Scientist: The target is a bacterial hydrogenase formation chaperone of the HypC/HybG/HupF family. Its site combines the N-terminal loop, nearby strands and a C-terminal helix. The binder is an antibody Fv.

Target sequence: MCLAIPGQIKKINKDKAEVDFSGIRREISLILVTGAKVGDFVLAHAGIAIAKVDKKDAKEIIKMAGGL

Starting design: VH: EVQLVESGGGLVQPGGSLRLSCAASGFTSSFNQTNWVRQAPGKGLEWVSYIFLKSKFIYYADSVKGRFTISRDNAKNSLYLQMNSLRAEDTAVYYCARDTYRGTDEGPFQILEYWGQGTLVTVSS VL: DIVMTQSPLSLPVTPGEPASISCRSSQSLLDIFGLKLLDWYLQKPGQSPQLLIYLASNRASGVPDRFSGSGSGTDFTLKISRVEAEDVGVYYCMQDLIGLTFGQGTRLEIK

Folding the sequences together gives this model.
């Protein structure tokens, strides 16, 4: 399943990124997304970023997930 | 007090169409992942489709792609499944099911915690 | 694409005796956080599925402590320490790592 809580890219090295999921950082492959930059939010599936999520939506999801 | 209630099931001929609805109550958020899961008579559970992030992400099982359309009305807190080009193998009880987001020290996760009672779809000549 | 295989498919049990159900996945169910994305459901006769165990070993709210889950990687087990008449139904394991896939189900019956 795709993790519905987005993570924020903190560092990029070639086709991989360090992504912060609510304070927990993990290495995520960027091979399926183009133009990803530090500060962007992504959804991950099986350790691979599958979509970028705009900042407004990402913050809304993170806020609501913390209230559940 | 979280409740999911499916409706819209019935008897339909092959090639026909049917629209299922799932009304949700007791939830505090409308962005949670919501699913359709079906169960053919005497058979196991089969995931059909899910939708999340206010309808931005929609996925289907291969067996229903191009024939079924999941949608959501966030203002009414309702989930829909438009089923077209129905086949005998689509005969099943259709459940809606909704996830709950949780956290641990290791990270966030989702569980499919809430299920409706199901609605029966019969596709037969 | 993850295949979930349960055994046994039918499990007749005398009340008061233990029961054990195996679930195997075609690949590891460990996610990027180290969580085990394997859940167990019970479907009692005429009812919808209900969550029993999440993340391989955590009991859902209201589930009696006679139910326990264990396992890692590709091999998981649900145990009932003392079966009661109310435990009759079909037990499903489900993986939540890549899509949603259920096992075939294990029908627990009183003999």
């Amino acid at each position: 399943m795709c993790l519905a809580i987005p993570g924020q890219i903190k560092k990029i090295n070639k086709d991989k990124a360090e992504v912060d999921f609510s304070g927990i950082r993990r290495e995520i492959s960027l091979i399926l997304v183009t133009g990803a930059k530090v500060g962007d939010f992504v959804l991950a599936h099986a350790g691979i970023a599958i979509a970028k999520v705009d900042k407004k939506d990402a913050k809304e999801i993170i806020k609501m997930a913390g209230g559940l | 007090e979280v409740q999911l209630v499916e409706s819209g099931g019935g008897l339909v001929q092959p090639g026909g169409s049917l629209r299922l609805s799932c009304a949700a109550s007791g939830f505090t958020s409308s962005f949670n992942q919501t699913n359709w899961v079906r169960q053919a008579p005497g058979k196991g559970l089969e995931w059909v489709s899910y939708i999340f992030l206010k309808s931005k992400f929609i996925y289907y099982a291969d067996s229903v792609k191009g024939r079924f359309t999941i949608s959501r009305d966030n203002a009414k807190n309702s989930l829909y499944l438009q089923m077209n080009s129905l086949r005998a193998e689509d005969t099943a009880v259709y459940y809606c099911a909704r996830d709950t987001y949780r956290g641990t020290d290791e990270g966030p996760f989702q569980i499919l915690e809430y299920w409706g009672q199901g609605t029966l779809v019969t596709v037969s000549s | 694409d993850i295949v979930m295989t349960q055994s046994p498919l039918s499990l007749p049990v005398t009340p008061g005796e233990p029961a054990s159900i195996s679930c195997r996945s075609s690949q590891s169910l460990l996610d990027i956080f180290g969580l085990k994305l394997l859940d167990w459901y019970l479907q009692k006769p005429g009812q919808s599925p209900q969550l029993l165990i999440y993340l391989a070993s955590n009991r859902a709210s209201g589930v009696p402590d006679r139910f326990s889950g264990s396992g890692s990687g590709t091999d998981f087990t649900l145990k009932i320490s003392r079966v009661e008449a109310e435990d009759v139904g079909v037990y499903y394991c489900m993986q939540d790592l890549i899509g949603l896939t259920f096992g075939q189900g294990t029908r627990l019956e009183i003999k």

Colleague: Every structure and outcome here is a computed prediction, with no assay behind it. HC and LC mark the antibody's heavy and light chains, each numbered sequentially; residues without a chain label are the target's.

Scientist: How does HC N32→S + HC Y101→I fare? The asparagine has no stable contact, and the tyrosine rests on A4 and A65.

Colleague: Predicted binding is essentially unchanged, so the starting design stays. Serine grazes M64, while isoleucine keeps the tyrosine's partners and adds I5, apparently a comparable nonpolar fit.

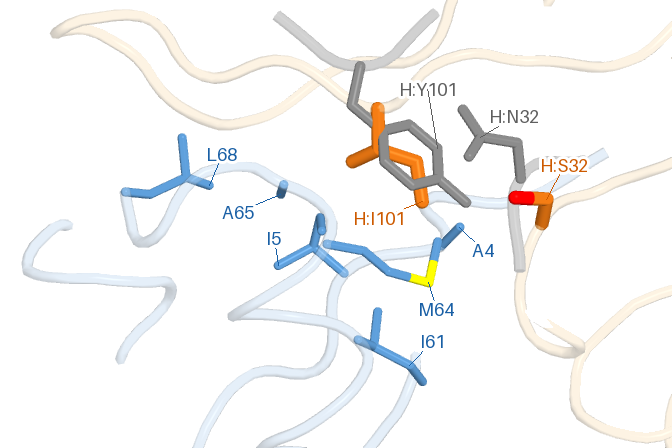
HC N32→S + HC Y101→I near A4, I5, M64 and A65, with old side chains gray, new ones orange and target residues blue. Each close-up shows one of several predicted models, with close polar atoms joined by dashes; the discussion ignores those that don't recur across predictions.

Scientist: And HC Y59→H + LC I98→L? The tyrosine brushes I50; the isoleucine lies against H45.

Colleague: Predicted affinity is lower. The mutant has no reliable pose, so contacts cannot explain why.

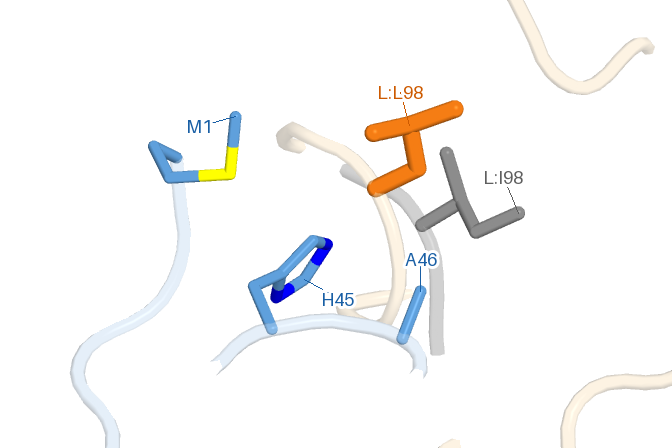
LC I98→L beside M1, H45 and A46.

Scientist: What about HC E106→W + LC I98→L? That changes the same neighbor of H45, along with a glutamate skimming I24 and R26.

Colleague: Predicted binding is reduced, with the placement uncertain. The shared leucine may suit H45 less well than isoleucine, though neither mutant isolates it.

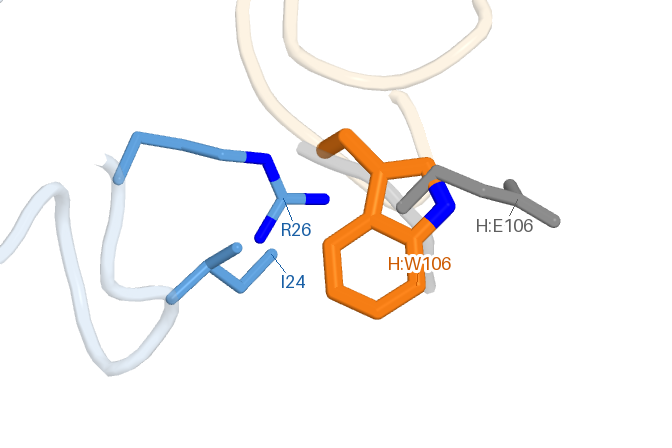
HC E106→W, overlaid on the earlier pose near I24 and R26.

Scientist: HC Q33→E + LC G99→R? The glutamine touches M1, and the glycine forms a backbone hydrogen bond with it.

Colleague: The pair lowers predicted affinity and gives no dependable structure. Added charge or bulk may be hard to accommodate around the target's N-terminus.

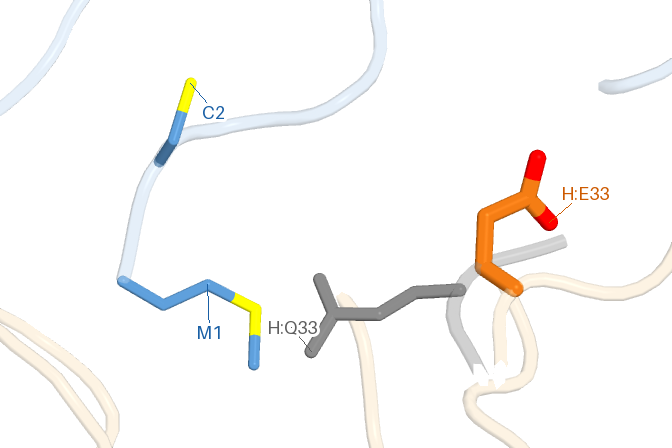
HC Q33→E, overlaid on the earlier pose near M1 and C2.

Scientist: In HC T28→V + HC G107→K, the threonine has no lasting contact and the glycine just reaches I24. What happens?

Colleague: Predicted binding is reduced. Lysine might crowd I24 or repel R26, but without a trustworthy pose that is conjecture.

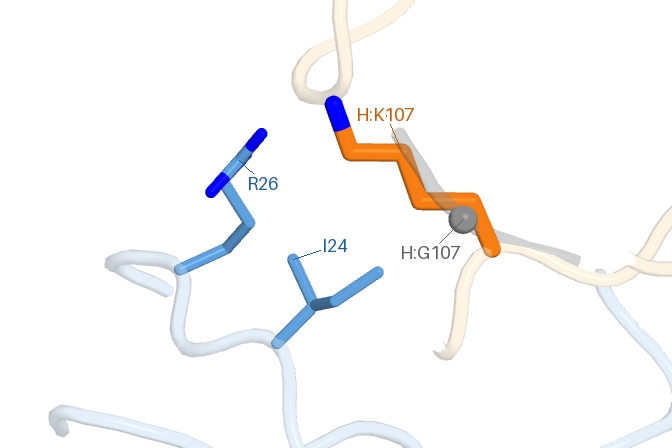
HC G107→K, overlaid on the earlier pose near I24 and R26.

Scientist: What of LC D96→S alone? The aspartate sits against M1, and their backbones share a hydrogen bond.

Colleague: Predicted affinity is lower, and the arrangement is unclear. Serine offers the same backbone groups, so the side chain probably matters, perhaps because its negative charge complements the N-terminal amino group.

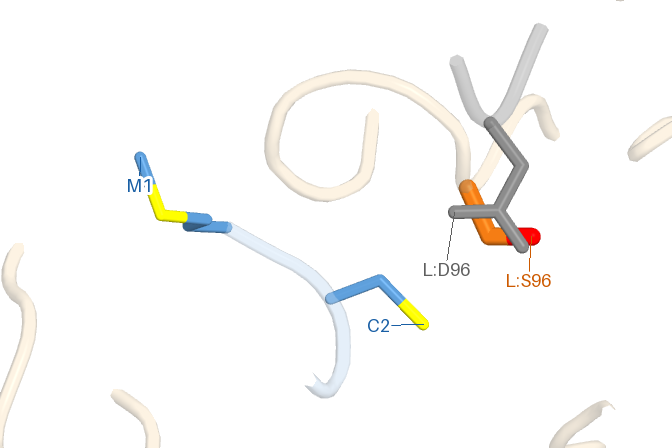
LC D96→S beside M1 and C2.

Scientist: How about HC L53→A + HC F57→Y? The leucine meets I61, and the phenylalanine covers L43 and A51.

Colleague: Together they reduce predicted binding, leaving no convincing pose. Alanine removes nonpolar surface and tyrosine brings a hydroxyl to a greasy patch; either could be responsible.

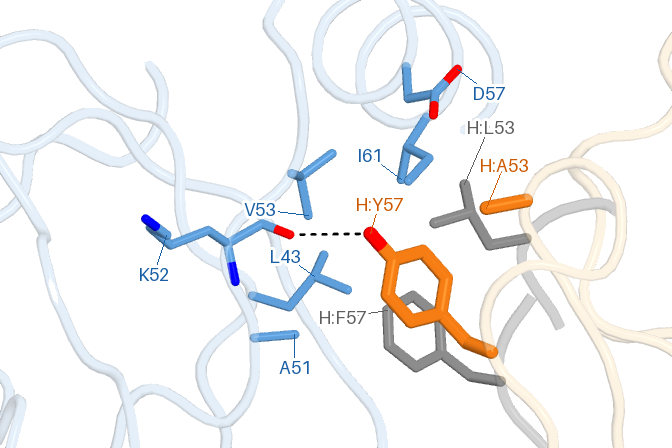
HC L53→A + HC F57→Y near L43, A51 and I61.

Scientist: And HC F57→L + LC F33→Y? The first ring covers L43 and A51; the second nestles among L3, F21, I24 and R26.

Colleague: Predicted affinity is lower, with no firm placement. These patches may prefer phenylalanine's flat, nonpolar ring, but the swaps cannot be separated.

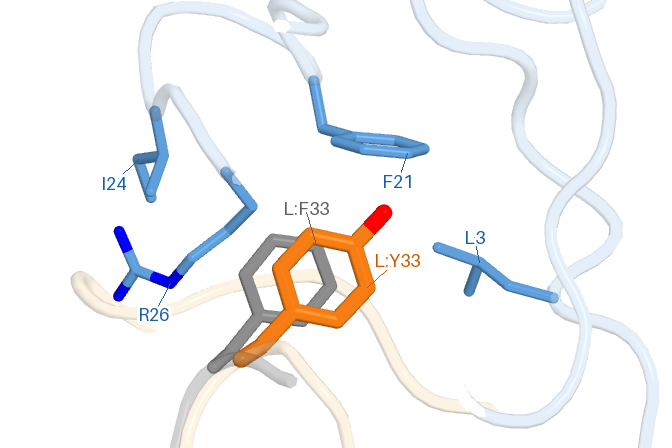
LC F33→Y, overlaid on the earlier pose near L3, F21, I24 and R26.

Scientist: HC P108 leans on L3 and I5. What does HC P108→F do?

Colleague: It leaves predicted binding about the same. The ring reaches I5, F21, S22 and L68. HC N32 gains M64 and HC Q110 gains L3, but LC I98 loses H45, so the changes may cancel. The starting design remains the best design so far.

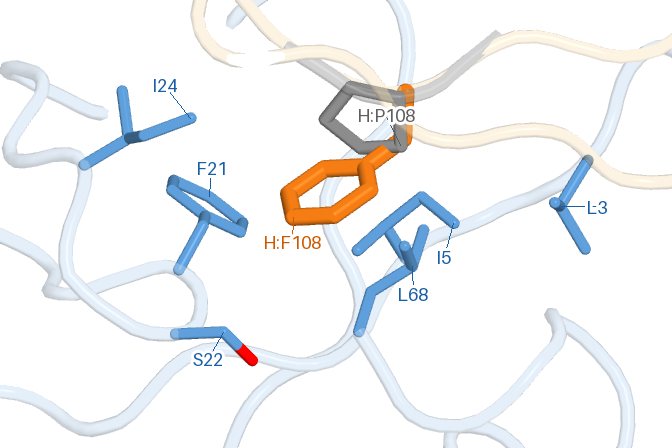
HC P108→F among L3, I5, F21, S22 and L68.

Scientist: HC F31→L + HC T34→M? The phenylalanine lies on I61 and M64, while the threonine has no stable contact.

Colleague: Predicted binding is greatly improved, and this becomes the best design so far. Leucine lies along the helix at D57, E60, I61 and M64; methionine makes no lasting contact. HC G103 gains a backbone hydrogen bond with A65, although HC L53 leaves I61 and HC K56 loses its salt bridges to D54 and D57. Leucine may seat the helix better, or methionine may reshape the loop from within. Both swaps carry forward.

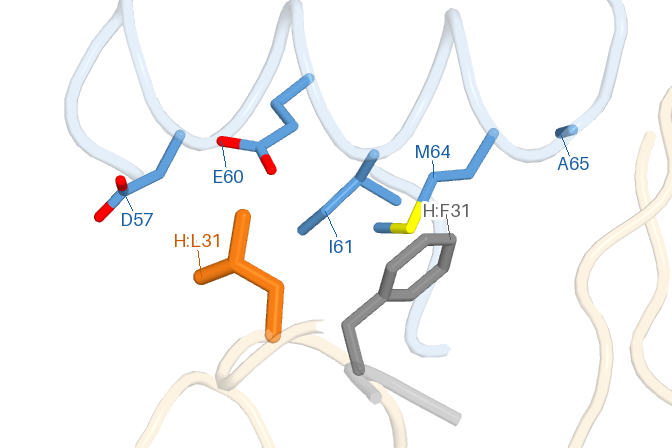
HC F31→L beside D57, E60, I61 and M64.

Scientist: On that background, what about HC Y101→F + HC F109→S? The tyrosine now spans A4, I5, I61, M64 and A65, and HC F109 grazes L3 and I5.

Colleague: Predicted affinity is much lower. The pose moves, the new ring keeps only the helix contacts, and serine has no steady partner. HC G103 also loses its bond to A65. The missing hydroxyl or the missing HC F109 ring may have steadied the loop.

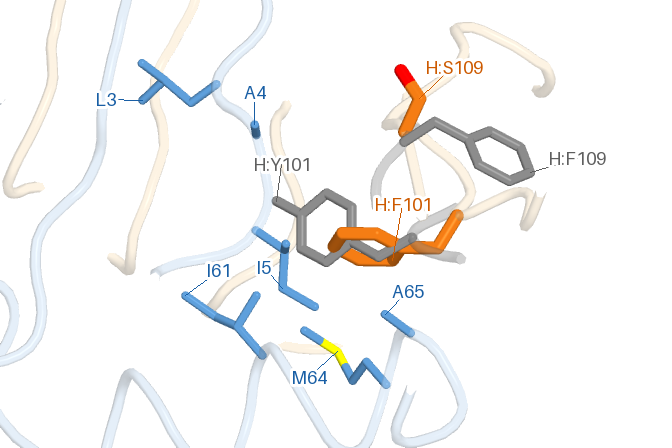
HC Y101→F + HC F109→S near L3, A4, I5, I61, M64 and A65.

Scientist: And HC G107→F, at the glycine that brushes I24?

Colleague: Predicted binding is sharply reduced. The ring touches A4, F21 and I24, but the antibody shifts: HC F52 loses A4, HC F57 loses L43 and HC Y101 loses I5. As the lysine mutant also suggests, there may be little room here.

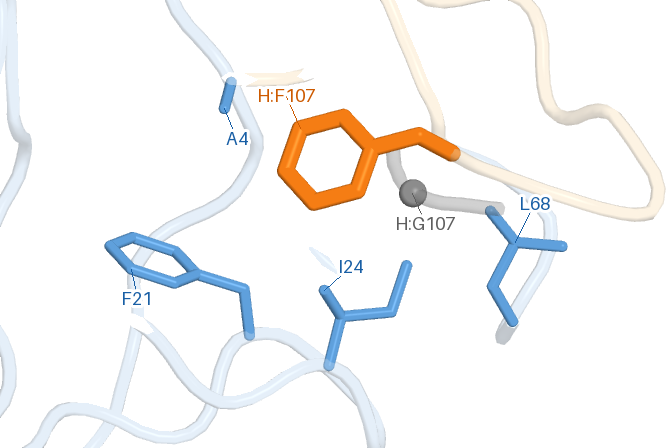
HC G107→F near A4, F21 and I24.

Scientist: What does HC Y101→W do, where tyrosine bridges A4 and I5 to the helix?

Colleague: It gives far lower predicted affinity. Tryptophan keeps those partners and adds L3, yet the pose changes, separating HC F52 from A4, HC F57 from L43 and HC P108 from F21. The larger ring seems to fit at its neighbors' expense.

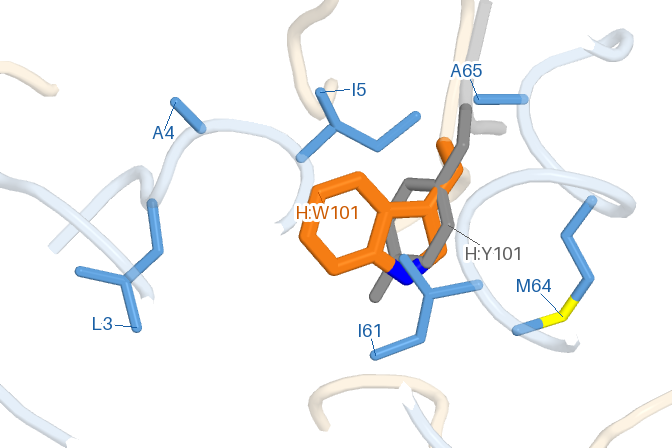
HC Y101→W among L3, A4, I5, I61, M64 and A65.

Scientist: HC F57→T + HC Y101→S? That replaces the ring on L43 and A51 and the same bridging tyrosine.

Colleague: Predicted binding is greatly reduced, and no reliable pose emerges. Small polar side chains probably leave both hydrophobic patches poorly covered.

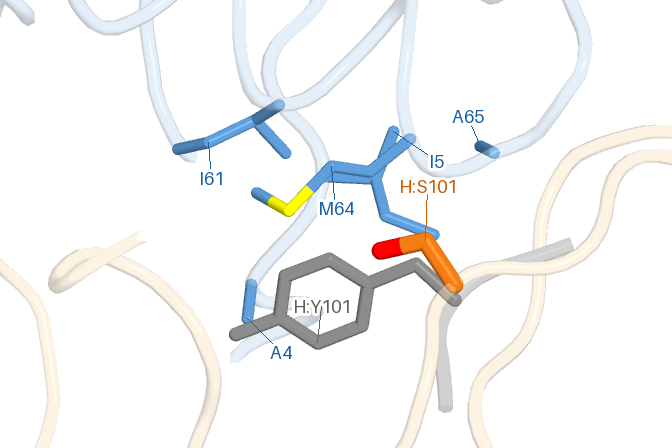
HC Y101→S, overlaid on the earlier pose near A4, I5, I61, M64 and A65.

Scientist: How does HC K56→Y + LC G99→R fare? In the best design so far, the lysine only skims K52, and the glycine M1.

Colleague: Predicted affinity is much lower. Tyrosine lightly touches K52, D54 and D57, and arginine grazes M1. HC P108 loses F21, while HC L53 and LC I32 gain packing, so the contacts do not readily explain the drop. The arginine is a suspect, having appeared in another mutant with reduced predicted binding.

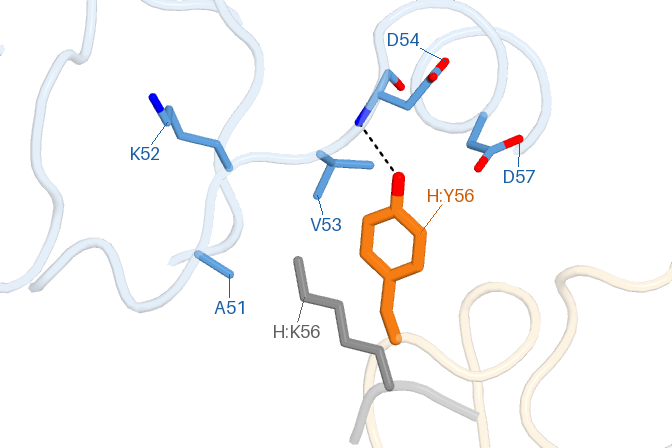
HC K56→Y near K52, D54 and D57.

Scientist: And HC F57→W + HC Y101→S, again changing the cover on L43 and A51 and the bridge from A4 and I5 to the helix?

Colleague: Predicted binding is strongly reduced, with the pose unresolved. The recurring serine may be too small to bridge, which leaves tryptophan's own effect unknown.

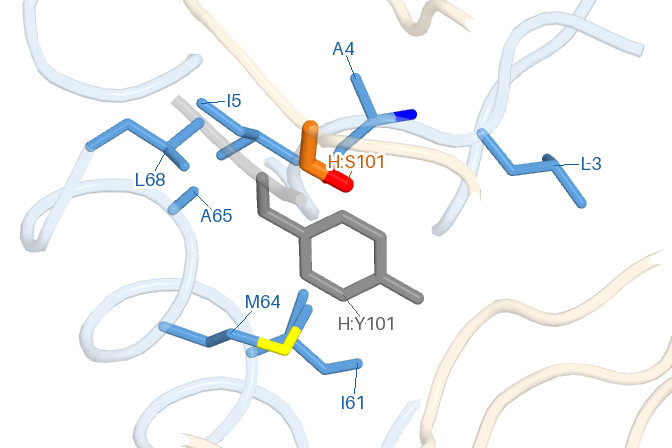
HC Y101→S near A4, I5, I61, M64 and A65.

Scientist: HC G103 has a backbone hydrogen bond with A65. What happens with HC G103→I?

Colleague: Predicted affinity is higher, and the swap is kept. Isoleucine preserves the bond and packs against I5, S22, I62 and A65. It likely fills a mostly nonpolar space that glycine leaves empty.

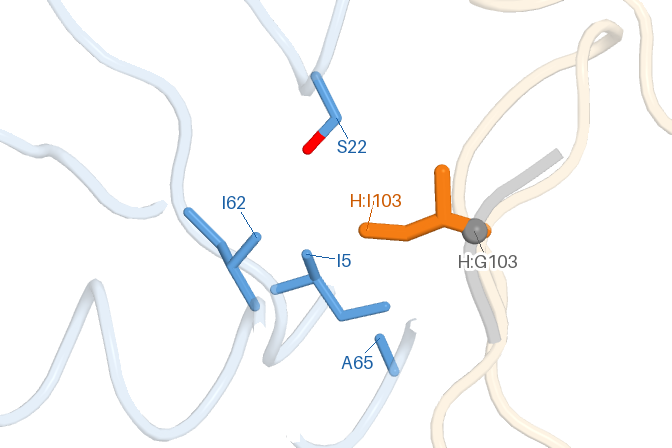
HC G103→I among I5, S22, I62 and A65.

Scientist: Which design is best overall?

Colleague: The one carrying HC F31→L + HC T34→M + HC G103→I, whose predicted binding is greatly improved over the start.

Final design: VH: EVQLVESGGGLVQPGGSLRLSCAASGFTSSLNQMNWVRQAPGKGLEWVSYIFLKSKFIYYADSVKGRFTISRDNAKNSLYLQMNSLRAEDTAVYYCARDTYRITDEGPFQILEYWGQGTLVTVSS VL: DIVMTQSPLSLPVTPGEPASISCRSSQSLLDIFGLKLLDWYLQKPGQSPQLLIYLASNRASGVPDRFSGSGSGTDFTLKISRVEAEDVGVYYCMQDLIGLTFGQGTRLEIK

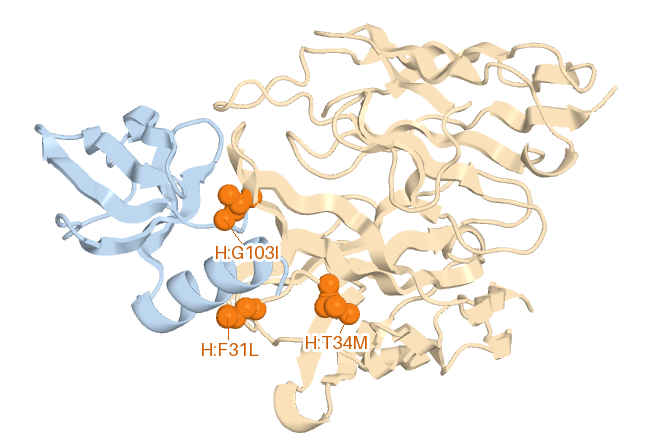
The final complex, target pale blue and antibody pale orange, with side chains that differ from the start as orange spheres.

Scientist: What does this target want from a binder?

Colleague: The predictions favor nonpolar side chains sized to fit. Along the helix, that means leucine at HC 31, accompanied by methionine at HC 34. Tyrosine at HC 101 and isoleucine at HC 103 link the helix to the N-terminal loop, though isoleucine at HC 101 appears tolerated in an early pair.

Phenylalanines at HC 52 and HC 57 cover the L43 patch, while LC F33 and HC P108 cover L3 and F21. LC D96 sits against M1. Polar anchors complete the interface: HC K54 forms a salt bridge with D57, and hydrogen bonds join HC Q110 to A4, LC I32 to R26 and LC L97 to M1.

The predictions disfavor bulk at HC 107, tryptophan at HC 101 and serine at LC 96. Paired swaps also caution against serine at HC 101, replacing HC F57, leucine at LC 98 and arginine at LC 99. An added contact seems most useful when the surrounding hydrophobic packing stays in place.